The target is bis(5'-nucleosyl)-tetraphosphatase (symmetrical) from Eubacteriales.

Target sequence: MNVAEACYDLAERFDADKKRCYLAGLLHDIMKEDLPESQRQMTIDSGMAPDPAEIDTPALWHAVAGAAFVRDKLGITDEEILAGIRFHTIGCAKMTKLEKIVYLGDMISAERSYKDVDKFRKICRDDLDKAMSVALIYNIGDVCKKCGYLPRYTFEAYNYYLKYNKNKESL

Starting minibinder: MTEEEKDAKIQALIAQIRALLDQLSAVDARMRKDAREHGGLPPGQRQDYLDQQEVLKAKARGLGREFFAYVRQIKALERQ

The two are predicted to dock like this:
Amino acid sequence: MNVAEACYDLAERFDADKKRCYLAGLLHDIMKEDLPESQRQMTIDSGMAPDPAEIDTPALWHAVAGAAFVRDKLGITDEEILAGIRFHTIGCAKMTKLEKIVYLGDMISAERSYKDVDKFRKICRDDLDKAMSVALIYNIGDVCKKCGYLPRYTFEAYNYYLKYNKNKESL
Amino acid sequence: MTEEEKDAKIQALIAQIRALLDQLSAVDARMRKDAREHGGLPPGQRQDYLDQQEVLKAKARGLGREFFAYVRQIKALERQ
């Protein structure tokens, strides 16, 4: 719910489809509480080209499994909503406005309290593309500190969005 | 429960989910209509509009909670 509201508010600010952004935010974590083995198998069987880093990283399974559940069980075929769920953890290059809103909404929802979250909320409300670069810097830094696998999609997203962050701002 | 009965219950829950999504669409349509008609008023003259927007947001949150309750029921049936 908090993420859906954050997505709605960003959609209103950037003149995006508020209903679709709200719905994508509502759905983004639909599989998060399911058994890890079920999430992993749904990720493998998804047809959504999970990369090896995703298959080997349990925390990433719910995004791919969630998109598959929404497509296959709920019959929602809106490809932009499905991609917003699919990539909300790792990002990808050339995301649509809705997809960026879901990614960023998950990071700035009302319950979030990490250091500098209010600074990041202001960046998100100002410029979605700059916000993507700032978010990816933060998330990649966290992955590296935890010695985690870095998905290829995430690396490509970082390189793509860096040009929108000319001041090289980070959190 | 037979497999046929389980499938029927799941289909009924999916129908309820689709009805909830239609209700969310209607809430959004009403919020957009009210914003077009009253959102441009000066801040001191639009308190009724702001109050109604909050009511509509609360309704959307309630529909969201019902949505996840139905999803949980579908998942429980699929485990059986």

All structures and outcomes here are computed predictions, and none has been tested experimentally.

## Trial 1: F68→M/E78→F

Carrying F68→M/E78→F, the binder is predicted to bind about as well as the parent sequence, here the starting design. On helix 2, F68 lies against the target's L26 and I30, whereas methionine reaches only L26. Phenylalanine at 78 still leans on the target's K73 but cannot form the glutamate's salt bridge. Together these losses seem tolerable, but neither mutation is kept.

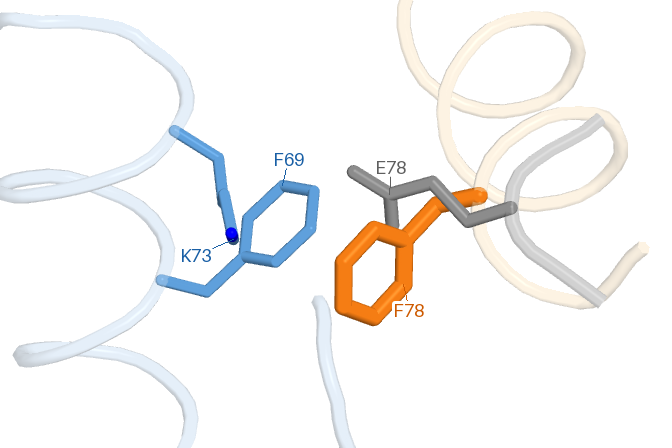
E78→F beside target F69 and K73, with the old side chain gray, the new one orange and target residues blue. Throughout, dashed lines are the polar contacts of just the one model drawn; a bond that most other predictions lack is treated as absent in the text.

## Trial 2: R61→I/V71→Y

Once R61→I/V71→Y is made, the modelled interaction is weakened. In the parent sequence, R61 forms a salt bridge with the target's E5, and V71 nestles against its I30 and F69. The mutant cannot be placed reliably on the target. Lost charge pairing or crowding by tyrosine could be responsible; this trial cannot separate them.

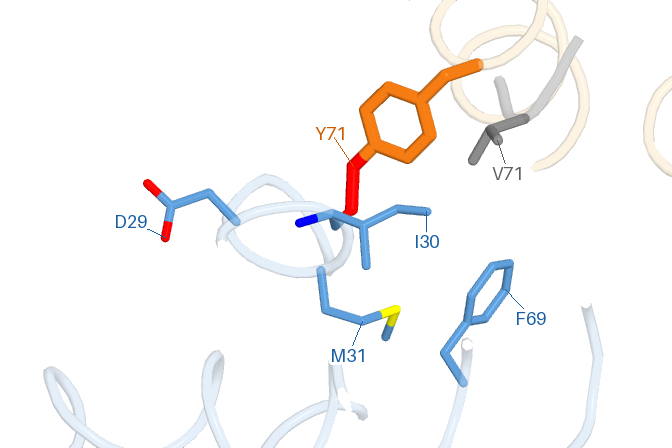
V71→Y with target D29, I30, M31 and F69.

## Trial 3: V71→A

For V71→A, the prediction is weaker binding than the parent sequence, again without a dependable pose. Alanine is probably too short to cover the target's I30 and F69 as valine's branched side chain does. Valine stays.

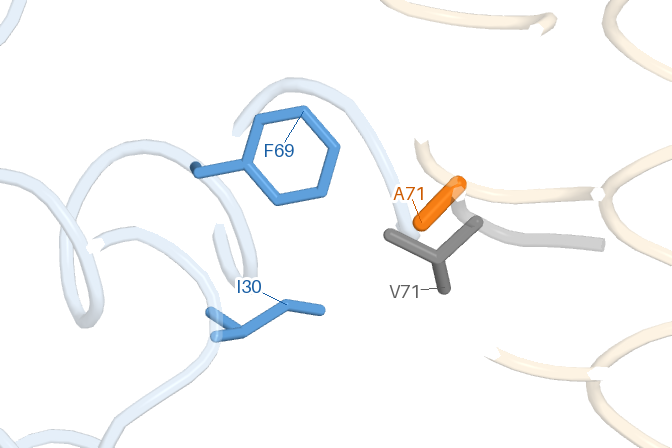
V71→A with target I30 and F69.

## Trial 4: D28→Q

What D28→Q produces is much tighter predicted binding. On helix 1, the aspartate hydrogen-bonds to the target's Y8 and rests against K19. Glutamine instead hydrogen-bonds to E5 and lies along E5, Y8 and Y22, while binder R36 gains a salt bridge to target E12. A longer, neutral side chain that can donate hydrogen bonds plausibly suits this acidic neighbourhood better. This becomes the parent sequence.

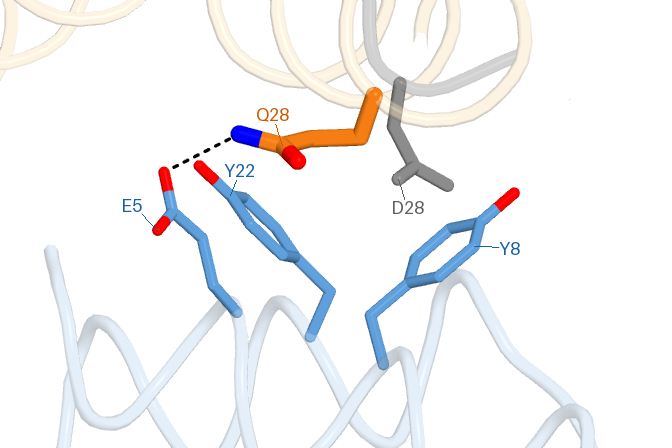
D28→Q with target E5, Y8 and Y22, the old binder laid onto the new pose.

## Trial 5: K75→M

With K75→M, the binder falls far short of the parent sequence in predicted binding. The lysine, on helix 2, hydrogen-bonds to the target's I30 backbone, pairs with D34 and touches F69. Methionine contacts target M31 and D34 but can make neither polar bond, which likely explains the drop. The links from binder Q28 and R36 to target E5 and E12 also disappear.

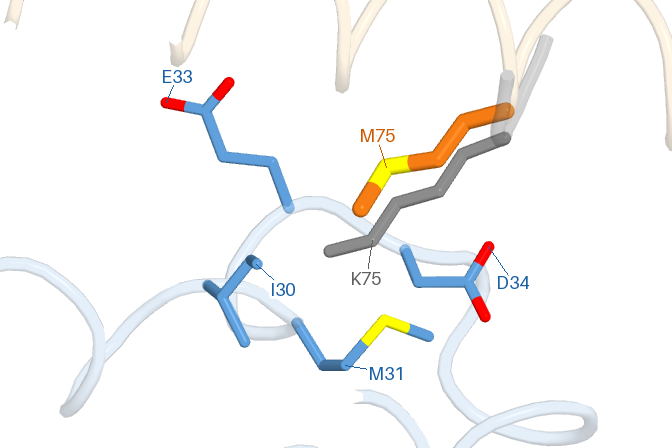
K75→M with target I30, M31, E33 and D34, the old binder superposed on the new pose.

## Trial 6: F67→Y

After F67→Y, the computed interaction is badly undermined. F67, on helix 2, sits against the target's L26 and L27, and the tyrosine variant finds no convincing pose. The only addition is a hydroxyl, which presumably lacks room or a polar partner among these leucines.

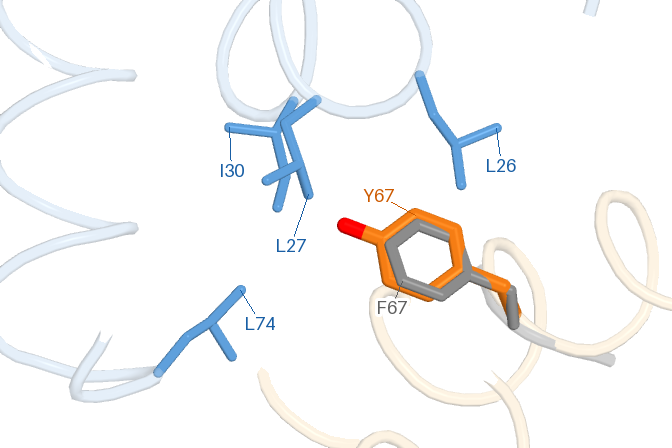
F67→Y with target L26, L27, I30 and L74.

## Trial 7: R18→F

R18→F is predicted to improve on the parent sequence. The arginine, on helix 1, only grazes the target's L74 and G75, whereas phenylalanine settles against I76. Binder L21 also picks up target K19 and Y22, although V71 loses touch with target F69. A nonpolar ring seems a better match for this hydrophobic spot, and F18 is carried forward.

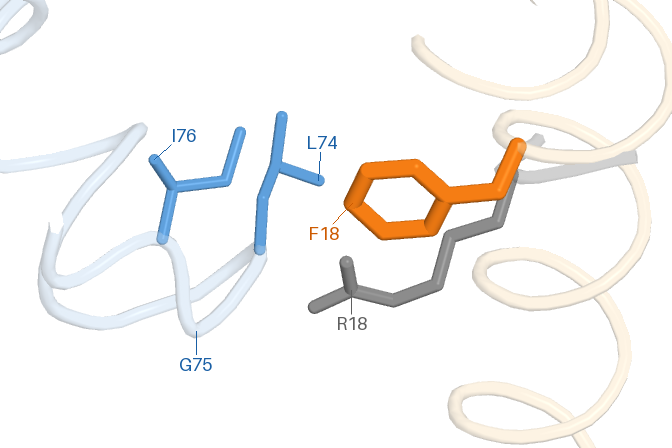
R18→F with target L74, G75 and I76.

## Trial 8: F67→I

F67→I brings far weaker predicted binding. Isoleucine gives up the ring's contacts with target L26 and L27 and merely brushes L23. The binder shifts, and its L21 and D22 lose their hold on target K19. Hydrophobicity alone is apparently insufficient here; the ring's reach and flat shape seem to matter.

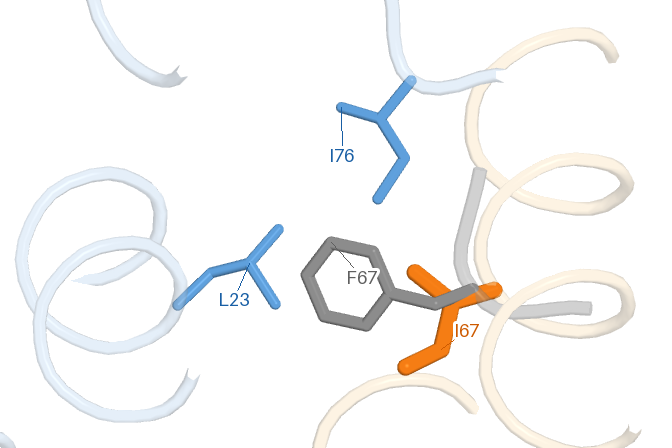
F67→I with target L23 and I76, the old binder overlaid on the new pose.

## Trial 9: L21→D

The binder carrying L21→D is predicted to outperform the parent sequence. On helix 1, leucine lies across the target's K19, Y22 and L23. Aspartate gives up Y22, keeps L23 and forms a salt bridge with K19, and that charge pairing may outweigh the lost nonpolar contact. D21 joins the parent sequence.

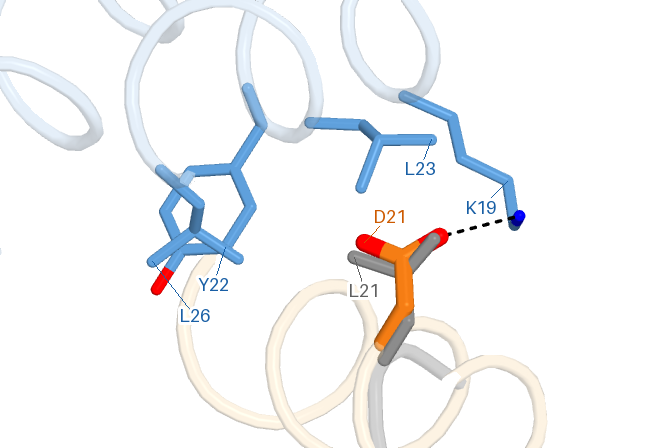
L21→D with target K19, Y22, L23 and L26.

## Trial 10: F67→I

When F67→I is made with D21 in place, the modelled interaction is severely weakened. The parent sequence rests F67 on target L26 and L27, while the mutant has no reliable placement. The new salt bridge on helix 1 apparently cannot make up for the missing ring.

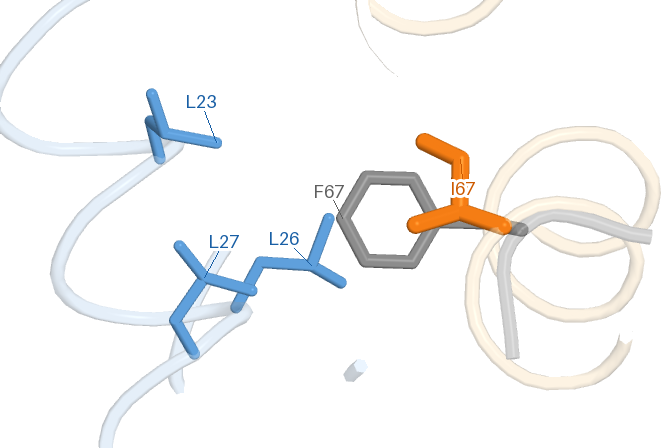
F67→I with target L23, L26 and L27.

## Trial 11: F18→H/I74→F

For F18→H/I74→F, the predicted binding is much weaker than that of the parent sequence, and the pose is uncertain. Histidine puts a more polar ring where F18 meets the target's I76. Phenylalanine adds bulk on helix 2, where I74 only skims the target's F69 and L74. Either could do the damage.

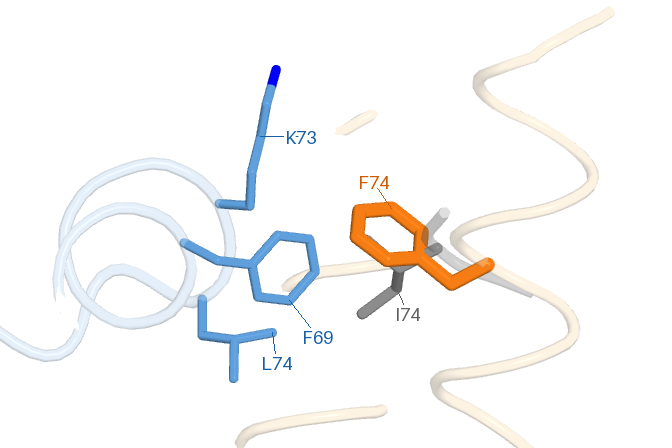
I74→F with target F69, K73 and L74.

## Trial 12: D7→R

D7→R leaves predicted binding essentially unaltered. Neither side chain makes a lasting contact with the target from this early position in helix 1, which is probably why reversing the charge matters so little. The parent sequence is retained.

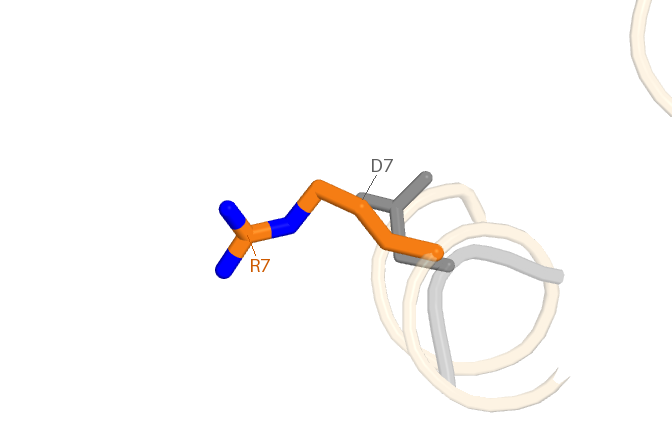
D7→R, with no target residue close enough to draw.

## Trial 13: F67→I/Q73→K

Carrying F67→I/Q73→K, the binder is predicted to bind far less well than the parent sequence, and no trustworthy pose emerges. Binder Q73 has no persistent target contact to lose. F67→I alone already causes a large drop in this background, so removing the ring from target L26 and L27 is a sufficient explanation, and lysine offers no rescue.

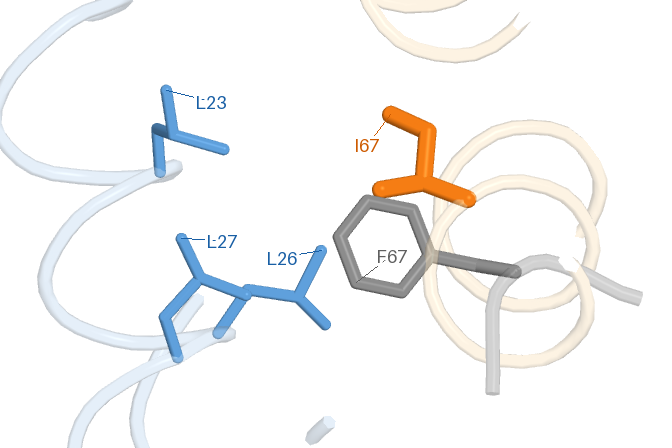
F67→I with target L23, L26 and L27.

## Trial 14: K6→L/D21→L

Once K6→L/D21→L is made, the predicted interaction is strengthened. The restored L21 trades the salt bridge for packing against the target's Y8, K19 and Y22, and the pose shifts. Binder I14 moves from target L74 to L23, F18 leaves I76 for K19, and I17 takes up Y22 as L24 lets it go.

Reverting position 21 alone would simply recreate the trial 7 design, which D21 improved on, so L6 appears to contribute. Yet neither lysine nor leucine there makes steady contact with the target, and the contacts do not explain its effect. Both mutations are kept.

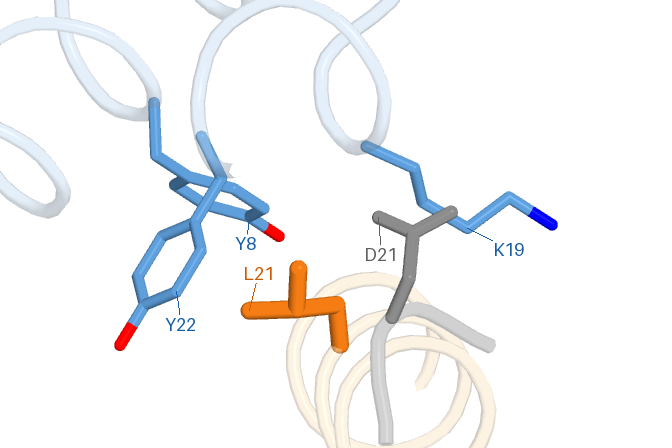
D21→L with target Y8, K19 and Y22, the old binder laid onto the new pose.

## Trial 15: A8→Q

With A8→Q, predicted binding is about the same as for the parent sequence. Neither residue engages the target consistently from this part of helix 1. Binder K57 loses its contact with target E5, at no evident cost, and the mutation is not kept.

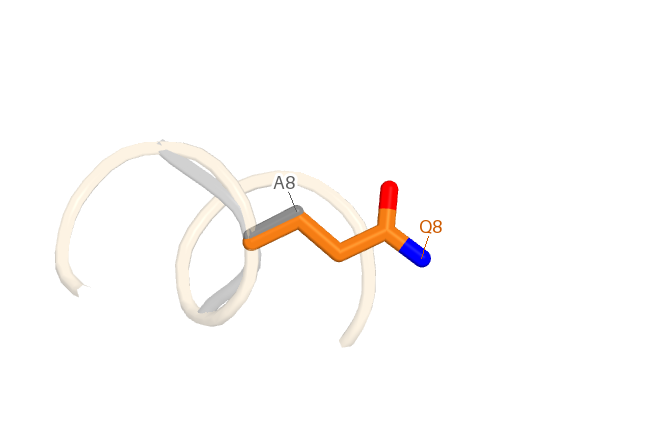
A8→Q, with no target residue near enough to show.

## Trial 16: R65→Q

R65→Q yields much the same predicted binding. Arginine and glutamine both lie against the target's M1 from helix 2, suggesting that this contact uses the side chain's nonpolar stem rather than its charge. The parent sequence stands.

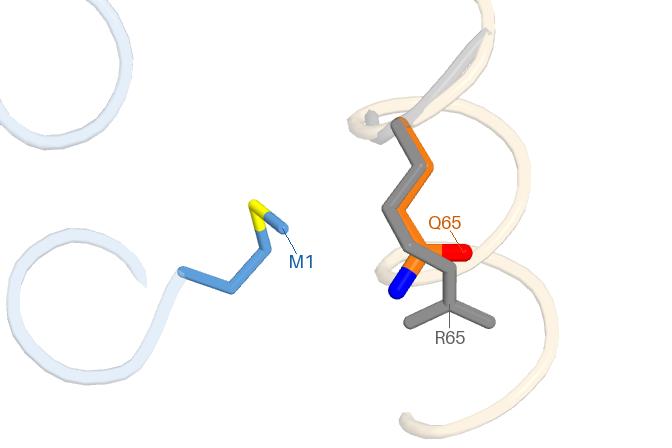
R65→Q with target M1.

## What the predictions favor

The best design comes from trial 14 and carries K6→L/R18→F/D28→Q. It has a confidently modelled interface and is predicted to bind far better than the start.

Final sequence: MTEEELDAKIQALIAQIFALLDQLSAVQARMRKDAREHGGLPPGQRQDYLDQQEVLKAKARGLGREFFAYVRQIKALERQ

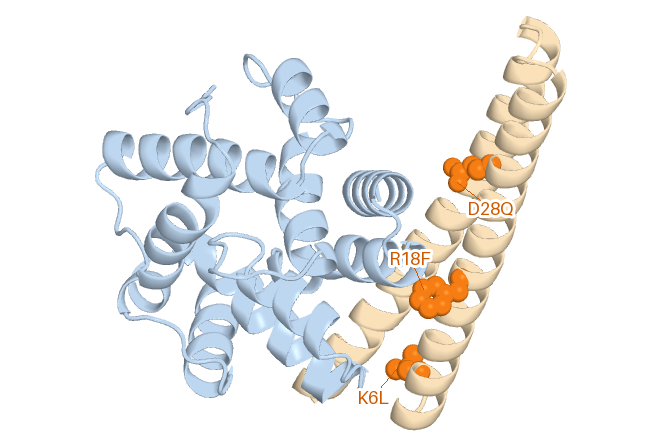
The final complex, with the target pale blue, the binder pale orange and side chains that differ from the start as orange spheres.

On helix 2, the predictions favor a hydrophobic core: binder F67, F68 and V71 covering the target's L26, L27, I30 and F69. Position 67 prefers phenylalanine, and position 71 is best left as valine. Beside them, binder K75 supplies a positive charge for target D34 and the I30 backbone. Binder R61 and E78 pair with target E5 and K73, though neither is tested alone, and E78→F is tolerated alongside F68→M.

On helix 1, they favor phenylalanine at 18 and a neutral hydrogen-bonding glutamine at 28, which in the final pose bonds to target Y8. Binder I14, I17, F18 and L21 cover the target's K19, Y22 and L23, flanked by salt bridges from binder D22 to target K19 and binder R32 to target E12. Position 21 can use aspartate to pair with that lysine or, alongside L6, leucine to pack against it. Positions 7, 8 and 65 tolerate the changes tried.

The changes to avoid are tyrosine or isoleucine at 67, alanine at 71, methionine at 75, a return to aspartate at 28, and the pairs R61→I/V71→Y and F18→H/I74→F.